# Point mutations in a minibinder against a VOC domain-containing protein

The target was a VOC domain-containing protein. Its site combined two helices, a stretch of strand and neighbouring loops.

Target sequence: MSNCLHLAIPAGDLNLAKNFYCDVLGCKAGNREEGRWVDIDFWGNELTLHQSEEHLPTVRHDVDMGTVVVPHFGIHLPEREFQALKERIETAGIVYLDKPYRRFVGSVYEQETFFIEDPNGNVLEIKTMVNPKALFKVD

Starting minibinder, 69 residues: SLSKEELIEKFLKKLEYYLEKYPNVKEYEDIKLIYETAKVRGKEFSVGVIKYMQAQFDRIIRRIEERLQ

Nothing was tested at the bench, so all structures and binding outcomes here are computed predictions.

Initially, binder helix 2 lay along the target loop at G93 and V95. From helix 3, Y52 nestled among target F20, I94, D118 and P119, while R59 and R63 formed salt bridges with target E117. Each step mutated the parent sequence, meaning the best design up to that point.

## Step 1: R59D

R59D scored below the parent sequence and was dropped. The helix 3 arginine had rested against target G121 and paired with E117, whereas the aspartate variant could not be placed reliably. Trading a salt bridge for likely repulsion between two acids probably explained the loss.

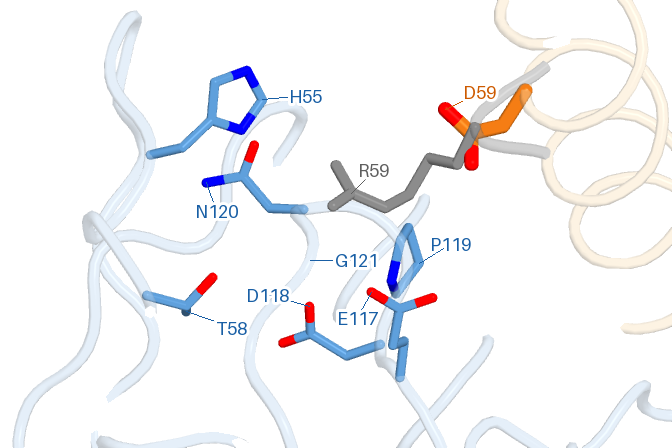
R59D near target E117 and G121, with the old side chain gray, the new one orange and target residues blue. Throughout, dashed lines are the polar contacts of just the one model drawn; the text counts only contacts that most of the models share.

## Step 2: R62L

R62L scored about level with the parent sequence, which stayed in place. This helix 3 arginine had only grazed target H55, and leucine found no lasting partner, so there seemed little to lose or gain.

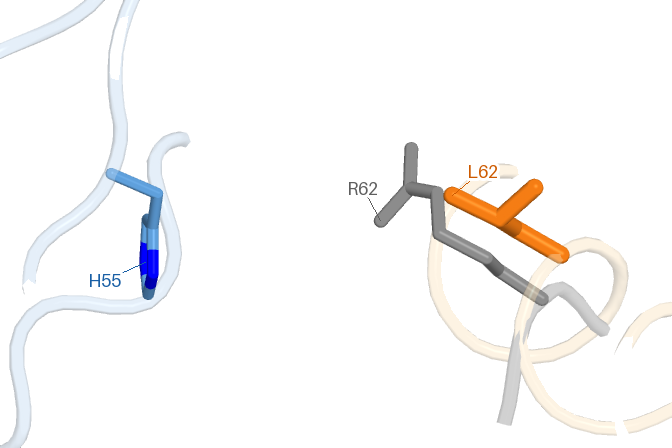
R62L beside target H55.

## Step 3: M53K

M53K far outperformed the parent sequence in silico and was carried forward. On helix 3, methionine had merely brushed target A92. Lysine hydrogen-bonded to the backbone of both A92 and G93, and binder L33 picked up a contact with G93. Exposed loop carbonyls can accept hydrogen bonds from a lysine ammonium group, which plausibly turned a nearly idle position into an anchor.

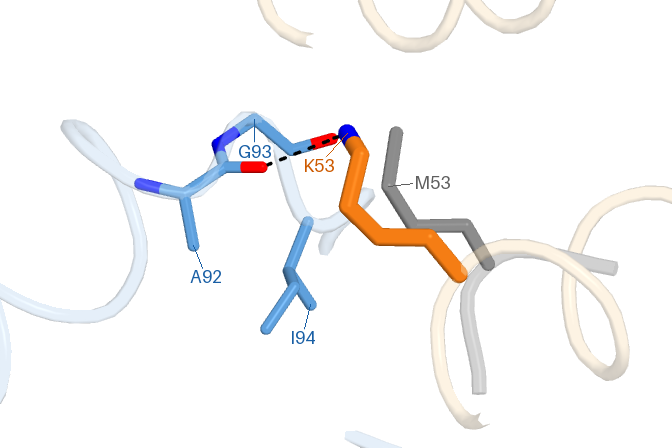
M53K with target A92, G93 and I94.

## Step 4: A38T

With A38T, the design scored above the parent sequence, so this mutation joined M53K. Neither alanine nor threonine at this helix 2 position touched the target consistently, and the contacts did not explain the gain.

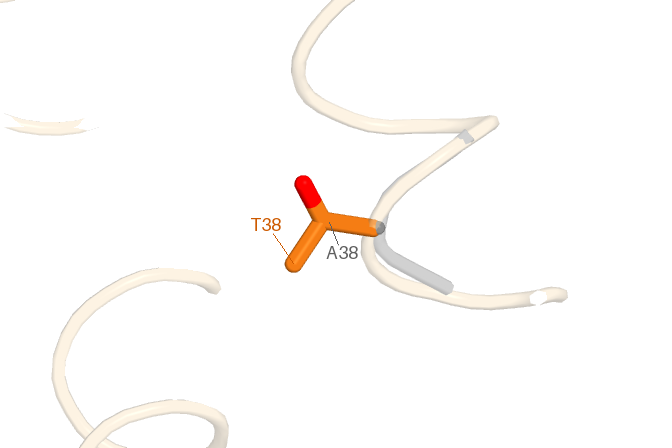
A38T, with no target residue near enough to draw.

## Step 5: Q56E

Q56E underperformed by a wide margin in silico and was discarded. Like the original helix 3 glutamine, glutamate lay against target V95 and hydrogen-bonded to its backbone, and it also reached I94. However, binder L33 shifted from target G93 to V95, and binder F45 and V49 lost target T91 and D23, respectively. A negative charge near backbone carbonyls and nonpolar side chains may have been costly.

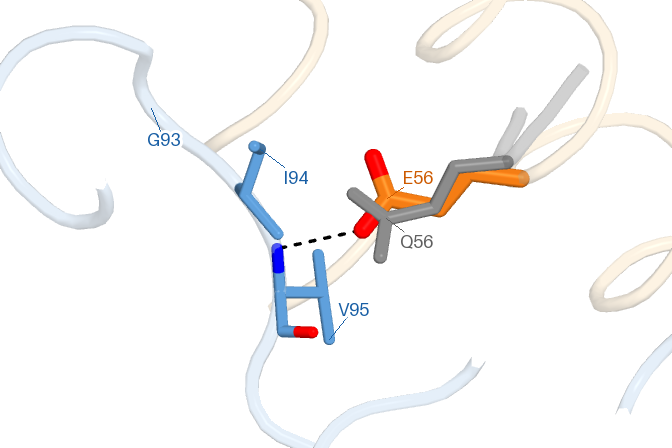
Q56E alongside target G93, I94 and V95.

## Step 6: K53M

The reversion K53M scored far below the parent sequence, so lysine stayed. Its hydrogen bonds to target A92 and G93 gave way to a glancing touch on G93, and binder L33 and T37 both left that glycine. This mirrored step 3, now with T38 present, and supported the value of a hydrogen-bond donor here.

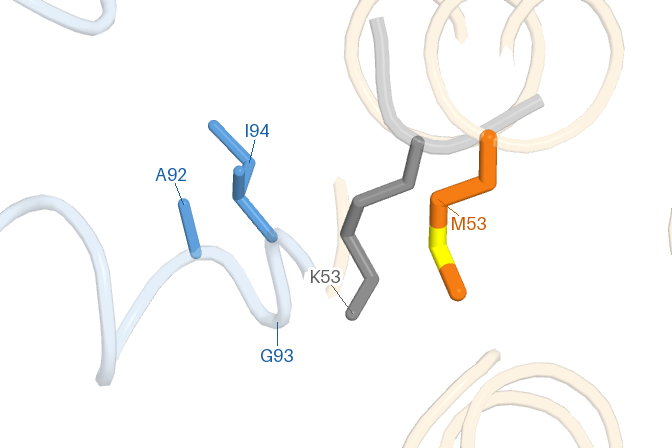
K53M facing target A92, G93 and I94.

## Step 7: T37Q

T37Q heavily underperformed the parent sequence in silico and was not kept. Both side chains met target G93 from helix 2, but with glutamine, binder D30 lost target V95, binder R41 lost target T91, and binder L33 moved from G93 to V95. Although contacts appeared elsewhere, the longer side chain may have unsettled the helix against the loop.

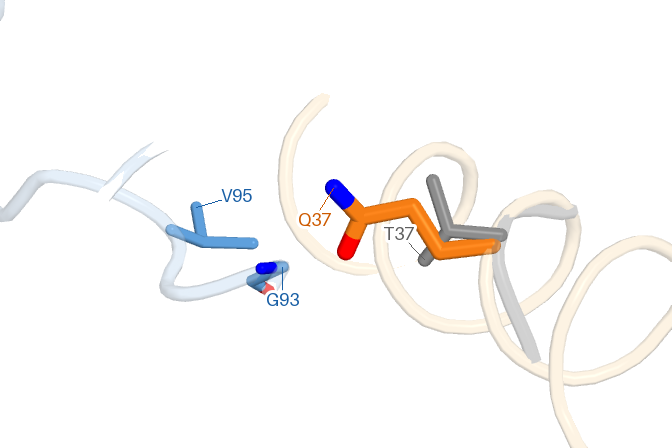
T37Q near target G93 and V95, with the old binder superimposed on the new pose.

## Step 8: F45T

F45T scored on a par with the parent sequence and was not adopted. From a binder loop, phenylalanine had covered target T91 and A92. Threonine made no persistent contact, and binder K53 lost its hydrogen bond to target G93. That these losses were tolerated suggested the aromatic ring was dispensable.

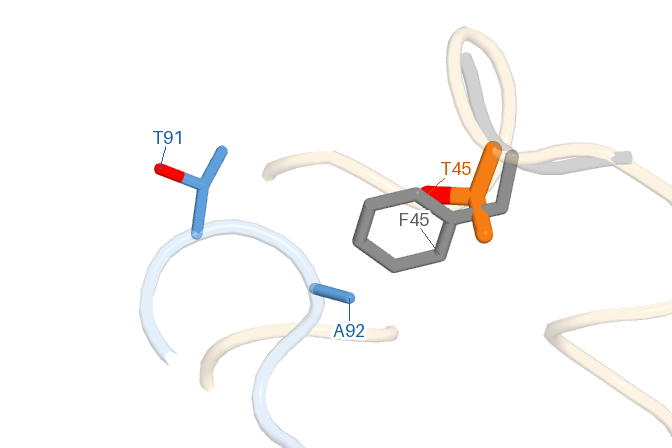
F45T next to target T91 and A92.

## Step 9: Q54M

Q54M made no appreciable difference in silico, and glutamine was retained. Although adjacent to K53 on binder helix 3, neither residue engaged the target steadily, consistent with a position outside the interface.

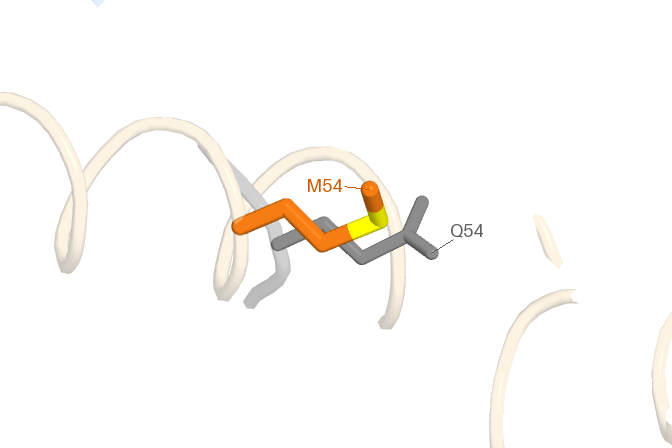
Q54M, with no target residue within drawing range.

## Step 10: K14R

The K14R variant roughly matched the parent sequence in silico and was set aside. This helix 1 swap preserved the positive charge, and neither side chain had a stable target contact.

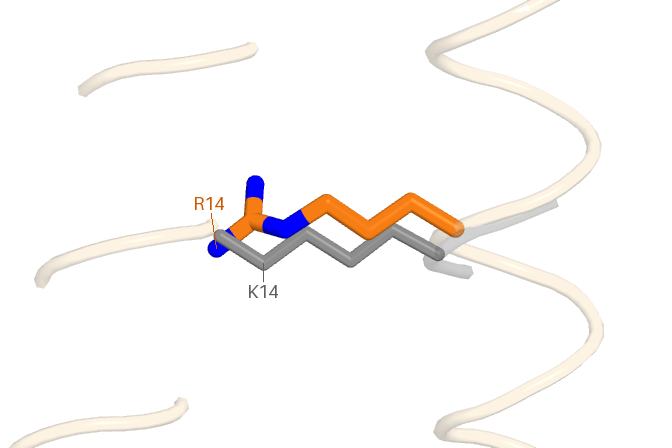
K14R, too far from the target for any of its residues to appear.

## Step 11: K53A

K53A scored far below the parent sequence and was rejected. Alanine gave up the hydrogen bonds to target A92 and G93, while binder L33, V49 and Y52 lost target G93, D23 and V24, respectively. Since both a short and a long nonpolar replacement fared poorly, lysine's charged tip was probably what mattered.

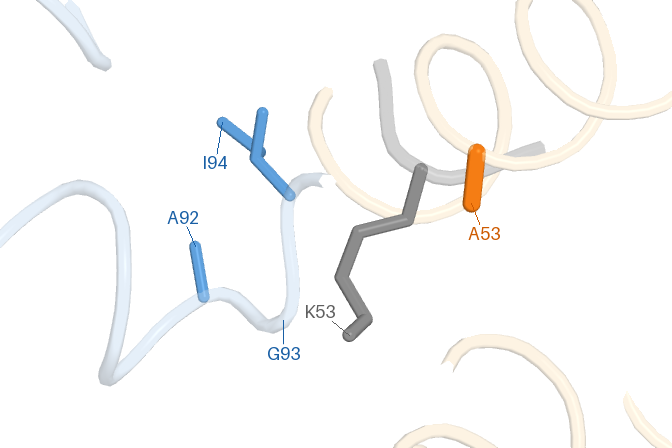
K53A opposite target A92, G93 and I94.

## Step 12: A55R

In silico, A55R underperformed severely, and alanine was kept. Its methyl group on helix 3 had sat against target L16, but the arginine variant had no dependable binding pose. A long, charged side chain likely did not fit that small nonpolar contact.

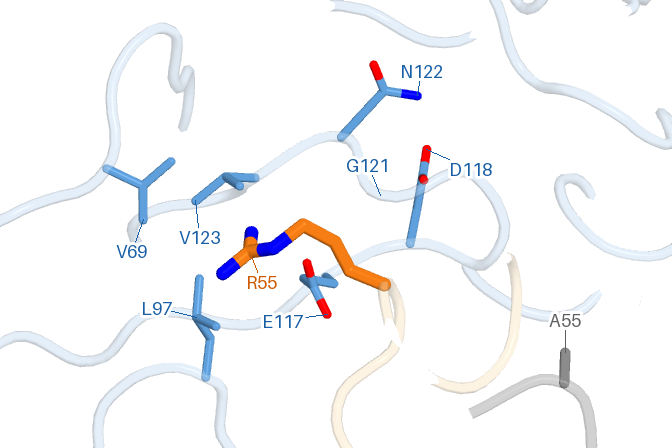
A55R overlaid on the earlier design's pose, near target L97, E117, D118 and G121.

## Step 13: V49Y

V49Y scored far below the parent sequence and went no further. Valine on helix 3 had leaned on target D23, whereas tyrosine lay against A92 and I94. Binder Y52 lost target V24, and binder L33 and F45 lost target G93 and T91. The large ring apparently made its contacts at its neighbours' expense.

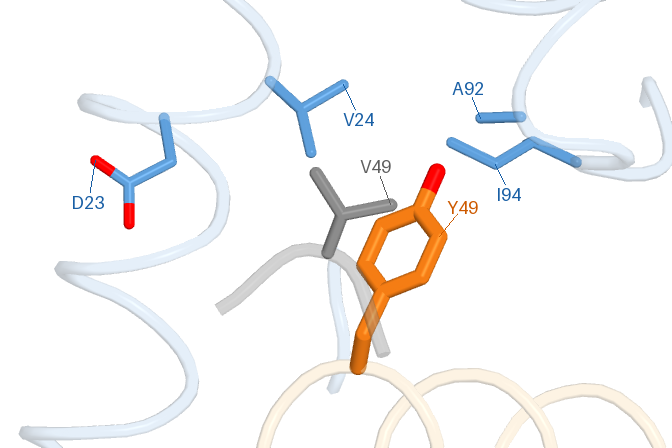
V49Y among target D23, V24, A92 and I94.

## Step 14: G48S

G48S scored about even with the parent sequence, so glycine remained. This helix 3 position had only skimmed target N19 and D23, and serine added packing and a hydrogen bond with D23. Binder A55 and R59 also gained contacts, but L33, V49 and Y52 lost some, so the changes may have cancelled.

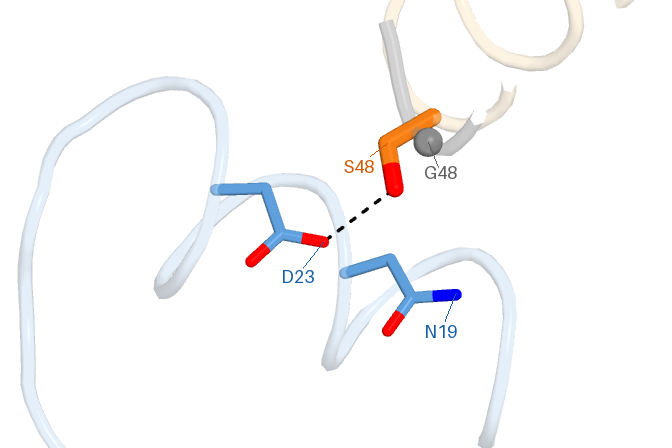
G48S beside target N19 and D23.

## Step 15: G48I

G48I greatly underperformed in silico and was dropped. Where glycine had lain lightly against target N19 and D23, isoleucine left the binder's placement uncertain. Its branched, nonpolar side chain was probably too bulky for a polar gap that had accommodated serine.

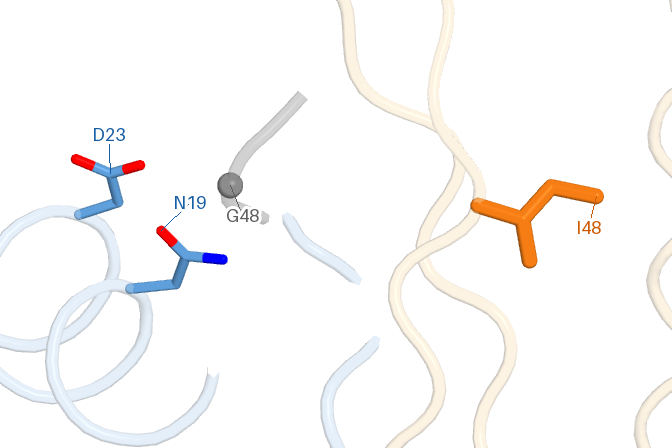
G48I placed on the earlier design's pose, by target N19 and D23.

## Step 16: I34Y

The I34Y design scored far below the parent sequence and was discarded. Isoleucine on helix 2 had touched target V95. Tyrosine spread across G93, I94 and V95 and hydrogen-bonded to the V95 backbone, yet binder L33, F45 and V49 lost target G93, T91 and D23, respectively. Extra local contact seemed to come with a poorer overall fit.

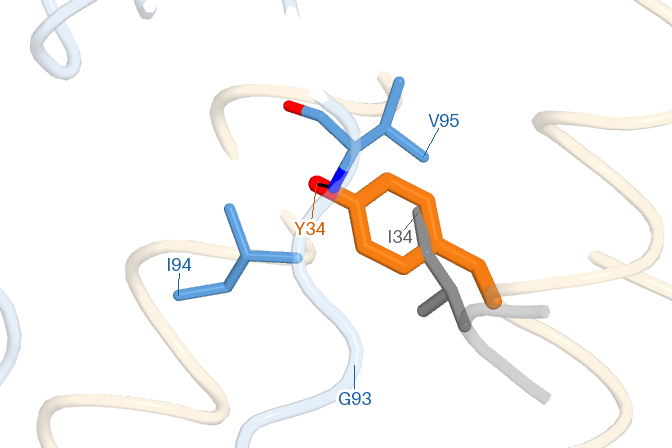
I34Y with target G93, I94 and V95.

## Step 17: G48Q

G48Q underperformed the parent sequence in silico, and glycine again stayed. Glutamine made fuller contact with target N19 and D23, but binder V49 lost D23, and binder L33 and F45 also lost contacts. The series suggested limited room, with serine tolerated, flexible glutamine costly and branched isoleucine much more so.

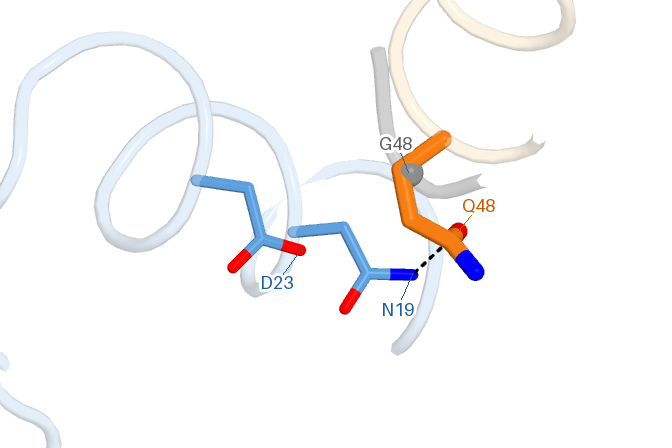
G48Q near target N19 and D23.

## Step 18: F45L

F45L scored above the parent sequence and was kept. Leucine in this binder loop retained phenylalanine's contact with target A92 but not T91. Given the neutral result for threonine, which held neither, a medium aliphatic side chain may have covered A92 more comfortably than the ring, though the contacts alone did not establish why.

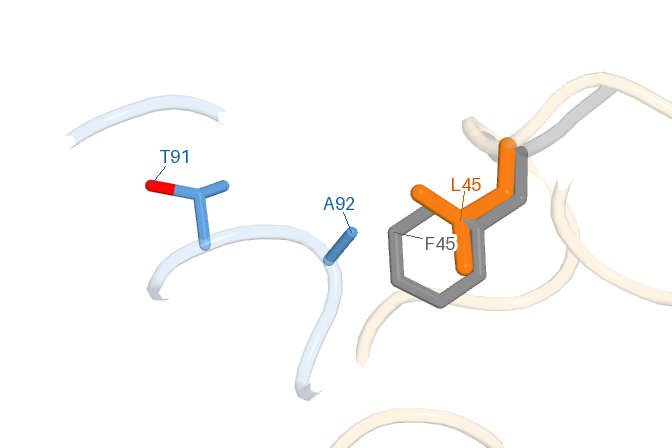
F45L alongside target T91 and A92.

## The final design: A38T/F45L/M53K

The best design carried A38T/F45L/M53K. It far outperformed the starting design in silico, and its interface was predicted with confidence.

Final sequence: SLSKEELIEKFLKKLEYYLEKYPNVKEYEDIKLIYETTKVRGKELSVGVIKYKQAQFDRIIRRIEERLQ

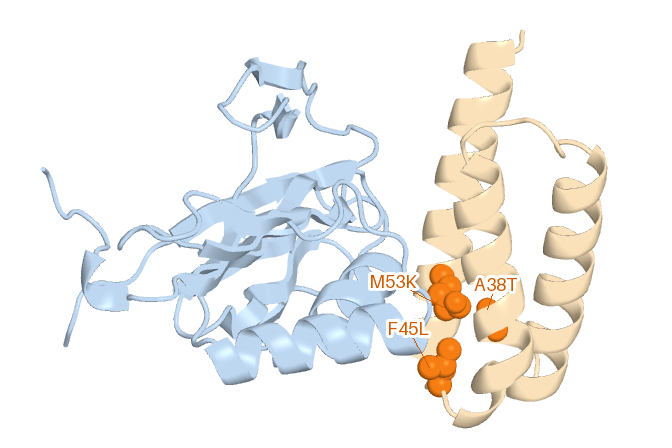
The final complex, with the target pale blue, the binder pale orange and the A38T/F45L/M53K side chains as orange spheres.

## What this target wanted from a binder

The predictions favored hydrogen bonds to the backbone of the target's A92 to V95 stretch. Binder K53 was the clearest case, and neutral glutamine was strongly preferred to glutamate at binder position 56. Binder D30, L33, I34 and T37 lined the same stretch, with R41 on target T91 and L45 on target A92. Leucine was the best residue tried at binder position 45, and T38 helped without steady contact.

Target E117 appeared to call for positive partners, supplied by binder R59 and R63. Binder Y52 hydrogen-bonded to the E117 backbone and set its ring among target F20, V24, I94, D118 and P119. Neither Y52 nor R63 was mutated, so their roles rested on the modelled structure alone.

The predictions also favored compact binder residues against the target helix bearing L16, N19 and D23: glycine or serine at 48, valine at 49 and alanine at 55. They argued against acids at binder positions 56 and 59, nonpolar replacements for K53, and bulky substitutions at 34, 37, 48, 49 and 55, even where the larger side chain gained contacts of its own.